User: The target is a DUF4377 domain-containing protein from Gammaproteobacteria, and the binder is a nanobody.

Target: MKPLFLGATAALLLSACQSAPAPSRGETLYVNSQLVHCVGVGPMKCMQVRSDEQQPWTLFYQQIEGFQFEPGYRYQLTVSKEQLTNVPADAPSLRYQLIEVVSKVASK

Starting design: EVQLVESGGGLVQPGRSLTLSCAASGFTIRGLVLGWYRQAPGKQRELVAAIYKGYSIAADSVKGRFTISRDNAKNSIYLQMNSLRPEDTALYYCAAQRRSTPDMYWGQGTQVTVSS

Folding the sequences together gives this model.
């Protein structure tokens, strides 16, 4: 008659979940129908953008790669953003890329 | 805490002048695009004037009447409003933005009412 159990060592390594941030699936960007004069070093014009229809139009100093702006249309876009590094402090630090033109509606 | 706090709004008669002030705290306004926006009842918020370094613009509806300025030492932005009209009645917001991102910092607004 015997019994002696002896234990296994269960090392529970809870490695920190390395959840990489999900790849950006894009975010909505609305673009107004006209370029506006914007303030810079010298004459320039900017798109106006907003993140949703309840927000005010604001000046957009960046470019959207793959998007050809056409005056006279309001757009709803899906875009991706990439944080740039090693850029001058007042230069664009985000690169926008067009994923999809969701709507393009004639507007004044 | 990052804040923009507007002041100087009120009720004024047409043709009069008013100066709005905006005090920034928690960040320096140096190097930012600074602006005044307004929102009239039932309308979208619109740019009134903006300043970046020594350059400024104003909306056509206020050009020649409104002047934006800044004082980096006081960390403050101003809007001089001359020859006020009833259509200038709105809630006026101070705003700050880097050129590097489209993010905006907004104040809470100060009401300007132009009425006889």
């Amino acid at each position: 008659m015997k019994p002696l159990f002896l234990g296994a060592t269960a090392a529970l390594l809870l490695s920190a979940c390395q959840s990489a941030p999900a790849p950006s699936r894009g975010e909505t960007l609305y673009v107004n129908s006209q370029l506006v004069h914007c303030v810079g070093v010298g004459p320039m014009k900017c798109m106006q953008v907003r993140s949703d229809e309840q927000q005010p139009w604001t000046l957009f100093y960046q470019q959207i790669e793959g998007f050809q702006f056409e005056p006279g249309y309001r757009y709803q876009l899906t875009v991706s953003k990439e944080q740039l590094t090693n850029v001058p402090a007042d230069a664009p630090s985000l690169r926008y890329q067009l994923i999809e033109v969701v709507s393009k509606v004639a507007s004044k | 805490e990052v804040q923009l706090v507007e002041s100087g709004g009120g009720l004024v008669q047409p043709g009069r002048s008013l100066t709005l002030s905006c005090a920034a705290s928690g960040f320096t306004i140096r190097g930012l695009v600074l602006g005044w926006y307004r929102q009239a009842p039932g309308k979208q918020r619109e740019l009134v004037a903006a300043i970046y370094k020594g350059y400024s613009i104003a909306a056509d509806s206020v050009k020649g009447r409104f002047t934006i300025s800044r004082d980096n030492a006081k960390n403050s932005i101003y809007l001089q409003m001359n020859s006020l009209r009833p259509e200038d009645t709105a809630l006026y917001y101070c705003a700050a933005q880097r050129r590097s991102t489209p993010d905006m910092y907004w104040g809470q607004g100060t009401q300007v009412t132009v009425s006889s």

How does this design sit?

Advisor: All structures here are computed, and each effect comes from comparing predicted interfaces, with nothing measured. Numbering is sequential along each chain, not an antibody scheme.

The binder's CDR2 lies along target C38 to V41, and its K53 forms a salt bridge with target D90. CDR3 covers target T58 to Q62 and reaches the region around P92, while the framework meets target P56, W57 and L59. This design is the reference until another outranks it.

User: Is I57→V with M104→P in the binder a gain-of-affinity pair?

Advisor: Yes, predicted affinity improves. V57 keeps target C38 and V39 and adds H37, while P104 rests on target T58 as methionine did. Elsewhere, binder Y55 trades target G40 for V39 and G42, binder P102 gains target V49, and hydrogen bonds to target D90 and S93 disappear. Neither change can be credited alone; both enter the reference.

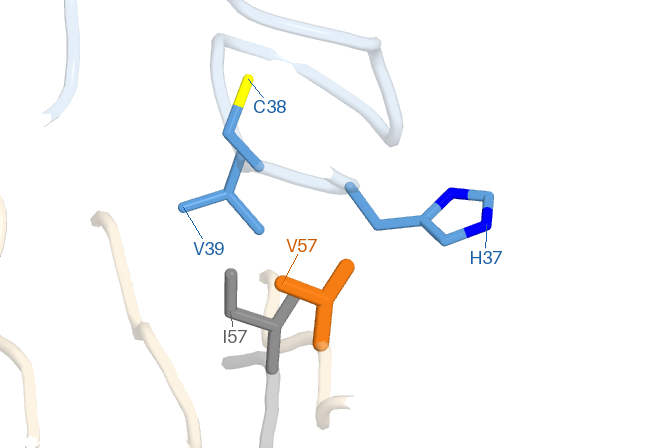
Binder I57→V beside target H37, C38 and V39, with the old side chain gray, the new one orange and target residues blue. Each close-up shows one of several predicted models, with close polar atoms joined by dashes; the text follows the consensus of the predictions, so the two can differ.

User: True or false: with V57→Y, the binder no longer binds as well as the reference.

Advisor: True, it is predicted to bind less well. Tyrosine keeps target H37 but loses C38 and V39, suggesting that the ring cannot settle where valine fits.

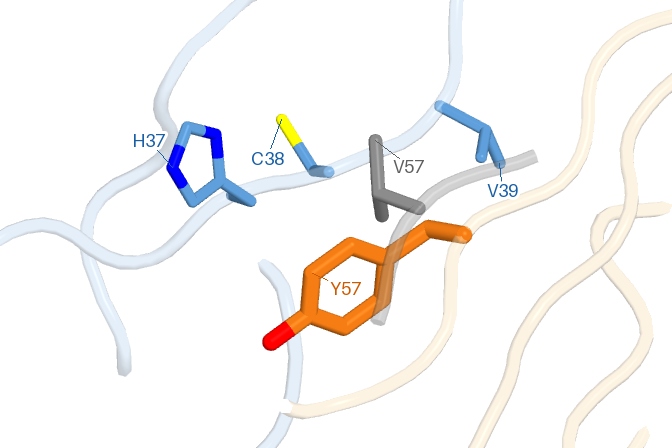
Binder V57→Y beside target H37, C38 and V39.

User: Predict the outcome of Y52→F on complex formation.

Advisor: It is predicted to leave complex formation essentially unaffected. Either ring lies against target V39 and G40, so the hydroxyl seems dispensable. The reference keeps Y52.

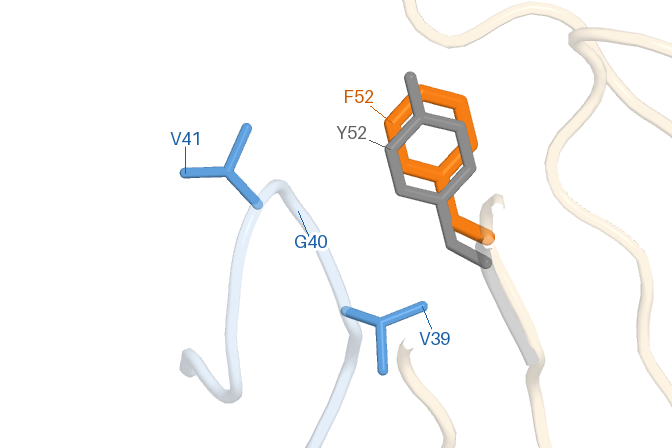
Binder Y52→F near target V39, G40 and V41.

User: How does P102→A alter the interaction?

Advisor: The modelled interaction is diminished. Alanine preserves the backbone hydrogen bond to target T58 but gives up proline's contact with target V49 and F60. That hydrophobic patch probably needs the ring's extra carbon surface.

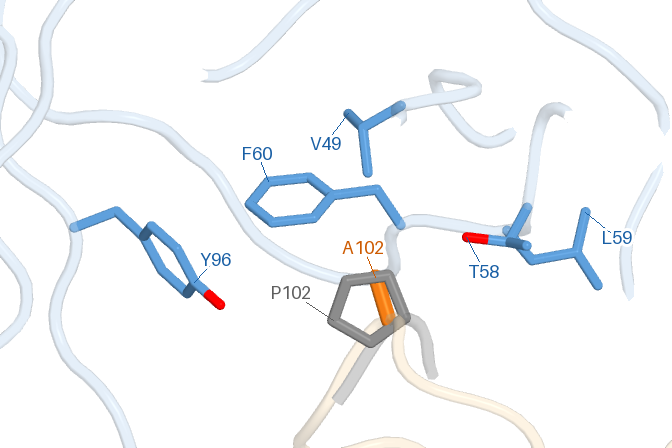
Binder P102→A among target V49, T58, F60 and Y96.

User: Label A50→F as gain, loss or neutral for binding.

Advisor: A predicted loss. Alanine only grazes target V39, whereas phenylalanine reaches target H37, C38 and L59. However, binder L47 loses target L59, and binder Y55 loses target V41 and G42. The ring may win its contacts by displacing its neighbours.

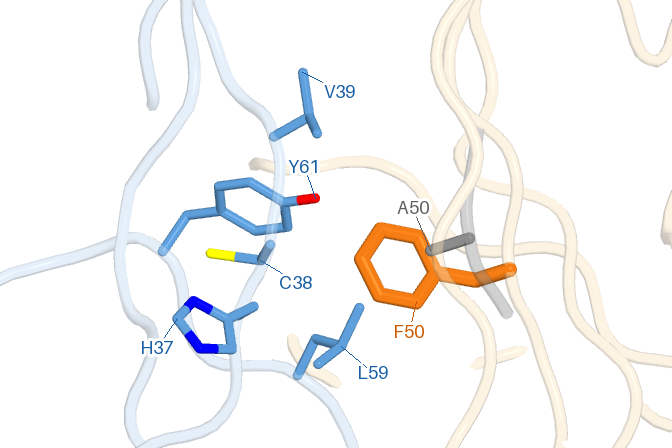
Binder A50→F among target H37, C38, V39 and L59.

User: Would the S100→H design bind less well than the reference?

Advisor: Yes, less well in the prediction. Serine merely brushes target Q62 and L94; histidine leans on target P92 and makes a backbone hydrogen bond to Q62. These added contacts do not explain the decline.

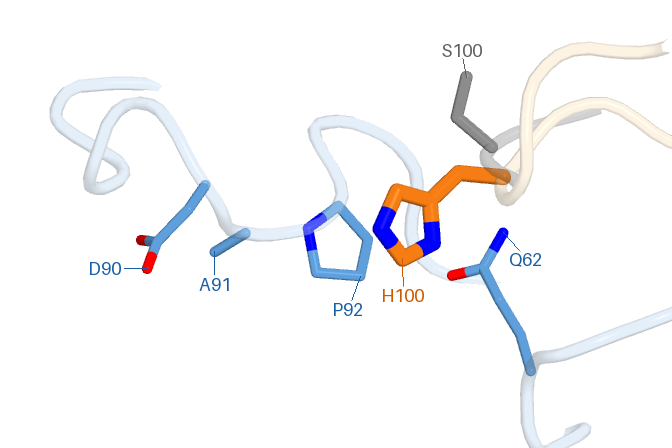
Binder S100→H near target Q62 and P92.

User: Does Q97→W with S100→Q bring a gain of affinity?

Advisor: No, predicted affinity falls sharply, and the binder cannot be placed reliably. In the reference, binder Q97 hydrogen-bonds to the backbone of target L59. Bulky tryptophan might disrupt that bond, but the two changes are not tested separately.

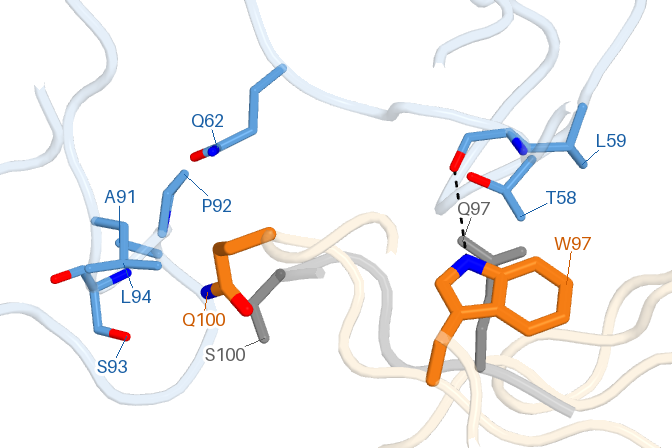
Binder Q97→W and S100→Q with target T58, L59, Q62 and L94.

User: True or false: R30→S makes the binder hold the target less well.

Advisor: False; it is expected to bind about as well. Neither side chain at this CDR1 position keeps a lasting contact with the target, which may explain the tolerance. R30 stays.

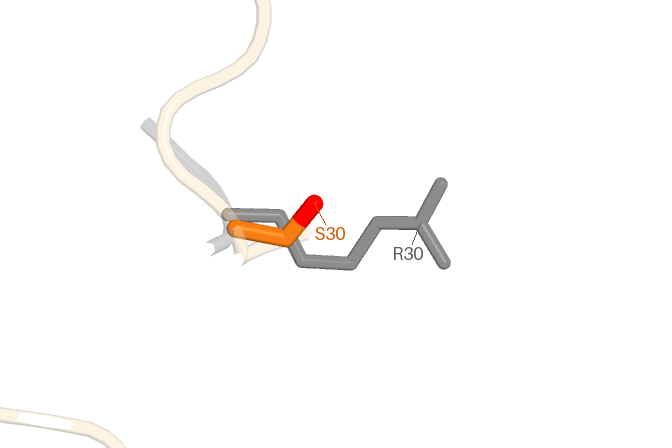
Binder R30→S, with no target residue close enough to draw.

User: What do Y52→D and Y55→K together do to complex formation?

Advisor: It is predicted to be disfavoured. Both positions still touch target V39, but binder position 52 loses target G40, and position 55 loses target V41 and G42. Charged groups are plausibly poor partners for this stretch of valines and glycines, though either change could be responsible.

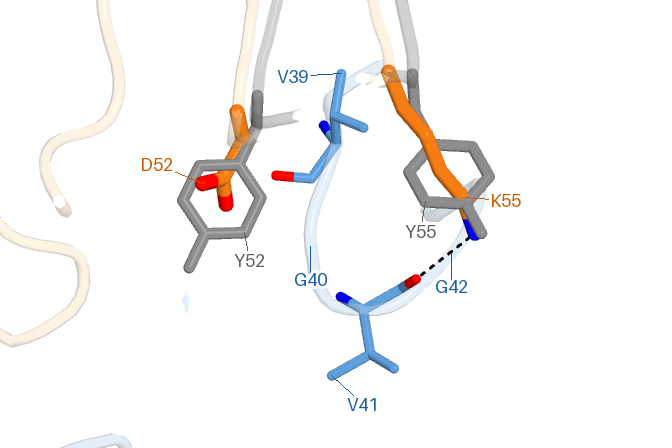
Binder Y52→D and Y55→K along target V39 to G42.

User: State how L32→A alters the interaction.

Advisor: The predicted interaction is greatly diminished, with no dependable bound arrangement. Binder L32 has no persistent target contact, so contacts offer no explanation. Leucine may support the binding loops from within the nanobody.

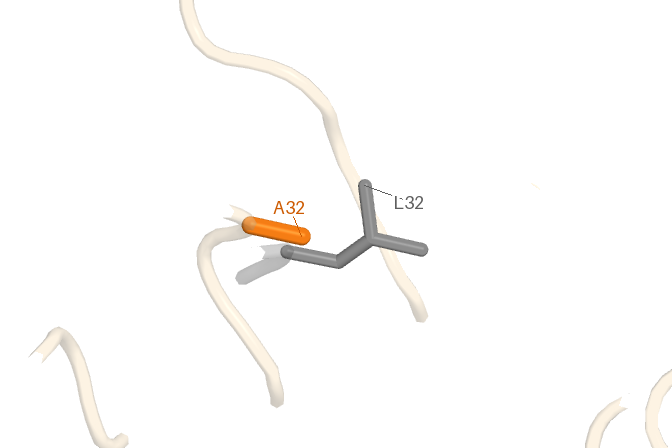
Binder L32→A, with no target residue within drawing range.

User: Is Y55→N a gain, a loss or neutral?

Advisor: A predicted gain. Asparagine keeps target V39 and exchanges tyrosine's packing against V41 and G42 for a hydrogen bond to the V41 backbone. A small amide may suit this glycine-rich loop, whose backbone is accessible. N55 joins the reference.

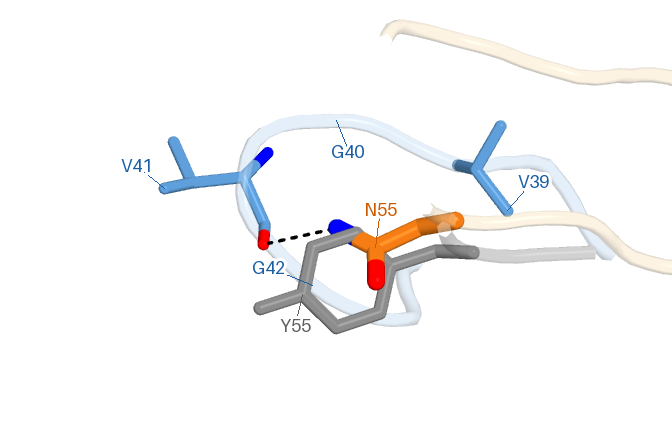
Binder Y55→N along target V39 to G42.

User: Would S100→R with P102→R bind less well than that reference?

Advisor: Yes, it is predicted to bind far less well. R100 replaces serine's glancing contacts with packing on target P92 and hydrogen bonds to Q62 and S93. R102 retains proline's partners and adds target L29 and a salt bridge to E27, but sits near the positive charge of target K81. Repulsion or the loss of proline's rigidity may outweigh the additions, although the blame cannot be divided.

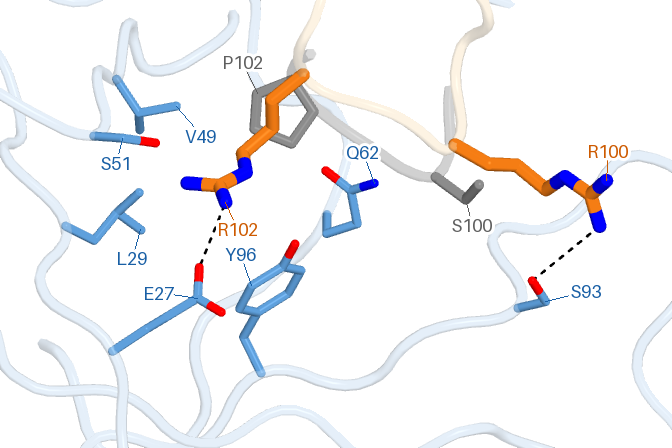
Binder S100→R and P102→R with target E27, L29, V49, Q62 and S93.

User: Predict how Y52→G with A58→P affects complex formation.

Advisor: It is predicted to be disfavoured. Glycine scarcely reaches target V39, where tyrosine covered V39 and G40, although binder V33 and R99 pick up contacts with V39. Binder position 58 has no stable target contact either way. The missing ring is a plausible cause, but proline could also strain CDR2.

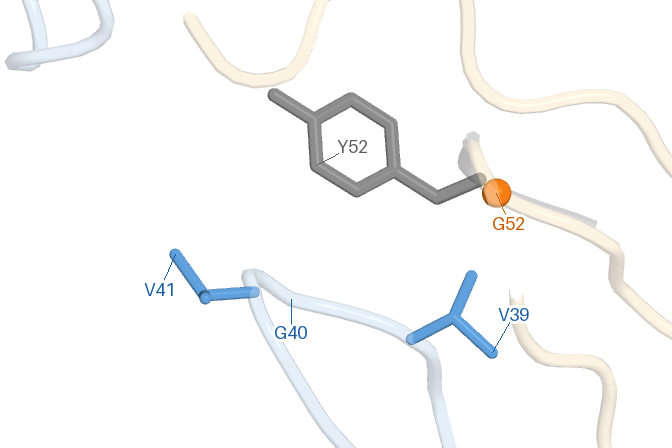
Binder Y52→G near target V39, G40 and V41.

User: How do R99→S and P102→A alter the interaction?

Advisor: The computed interaction is severely diminished, and no trustworthy placement emerges. In the reference, binder R99 lies against target Y61, and binder P102 against target V49 and F60. P102→A alone costs less in an earlier reference, so shortening R99 probably adds to the damage.

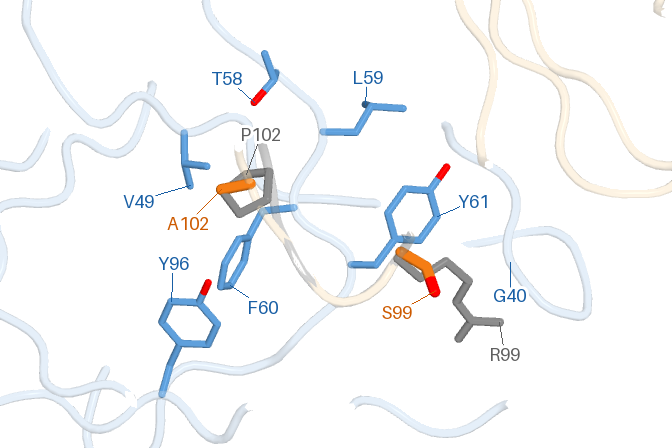
Binder R99→S and P102→A with target V49, T58, F60 and Y61.

User: Label V33→Y with R99→F as gain, loss or neutral.

Advisor: A large predicted loss. Both positions still meet target Y61, F99 adds target Q62 and P92, and further contacts appear elsewhere. The contacts do not account for the result; two new rings around Y61 might crowd it.

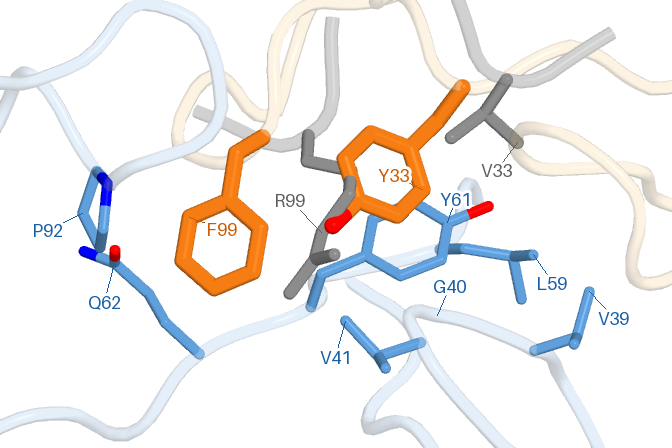
Binder V33→Y and R99→F with target Y61, Q62 and P92.

User: Would N55→I bind less well than the reference?

Advisor: No, it is predicted to bind better. Isoleucine gives up the hydrogen bond to target V41, keeps V39 and adds P43. Binder V57 also reaches P43, and binder D60 gains a hydrogen bond to target H37. A branched hydrophobic side chain seems to seat CDR2 more snugly against valine and proline. I55 is carried forward.

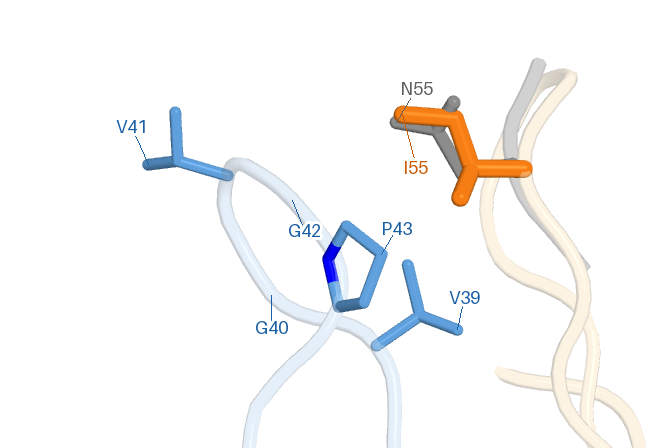
Binder N55→I along target V39 to P43.

User: Is V57→H with P104→L a gain-of-affinity pair?

Advisor: No, it greatly reduces predicted affinity and leaves the binder's position uncertain. In the reference, V57 nestles among target H37, C38, V39 and P43, and P104 touches target T58. Histidine may fit poorly, as tyrosine seems to, but its effect is not isolated.

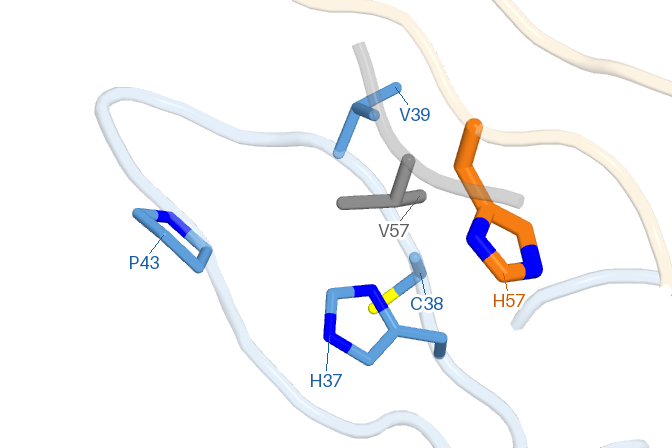
Binder V57→H beside target H37, C38, V39 and P43.

User: True or false: with V57→F, binding falls short of the reference.

Advisor: True, predicted binding is much weaker. Phenylalanine keeps target H37 and C38 but loses V39 and P43. Binder I55 also loses P43, and binder D60 its bond to H37, while binder W106 gains target T58. Since tyrosine also fares worse here, bulk is the likely problem.

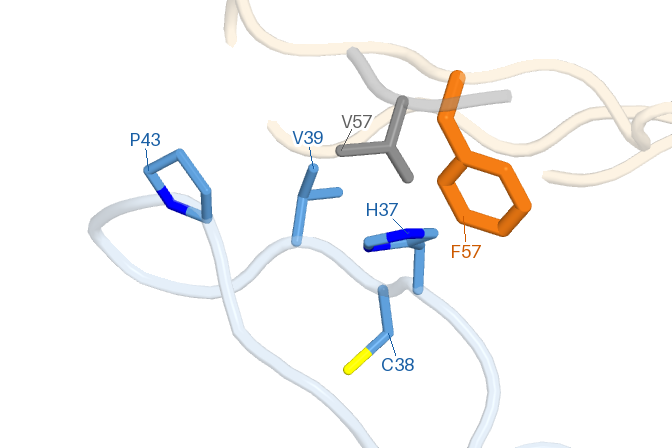
Binder V57→F beside target H37, C38, V39 and P43.

User: Which design ranks highest, and what does this target want?

Advisor: The design carrying Y55→I, I57→V and M104→P ranks highest, with a confidently predicted interface and far better predicted binding than the start.

Its sequence: EVQLVESGGGLVQPGRSLTLSCAASGFTIRGLVLGWYRQAPGKQRELVAAIYKGISVAADSVKGRFTISRDNAKNSIYLQMNSLRPEDTALYYCAAQRRSTPDPYWGQGTQVTVSS

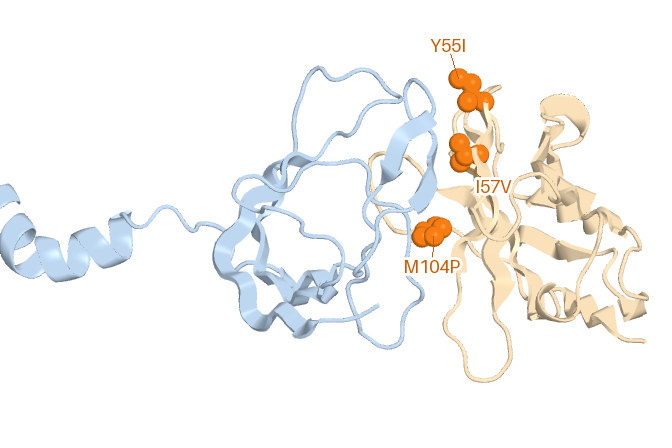
The whole complex, with the target pale blue, the binder pale orange and side chains that differ from the start as orange spheres.

Against target H37 to P43, the predictions favour compact hydrophobic side chains in the binder: valine at 57, and isoleucine at 55, ahead of asparagine and then tyrosine. They also favour a small residue at 50 and an aromatic ring at 52, with or without its hydroxyl.

In CDR3 they favour proline at 102, against target V49 and F60. The best design also has binder Q97 bonded to the backbone of target L59, binder R99 on target Y61 and binder P104 on target T58, though none of these is tested alone. Binder L32 is worth keeping despite its lack of steady target contact.

The predictions disfavour aromatic rings at binder positions 50 and 57, histidine at 100, and the paired introduction of charges at 52 and 55, arginines at 100 and 102, or aromatics at 33 and 99. Several of these add contacts yet rank lower, so fit appears to matter more than extra contact.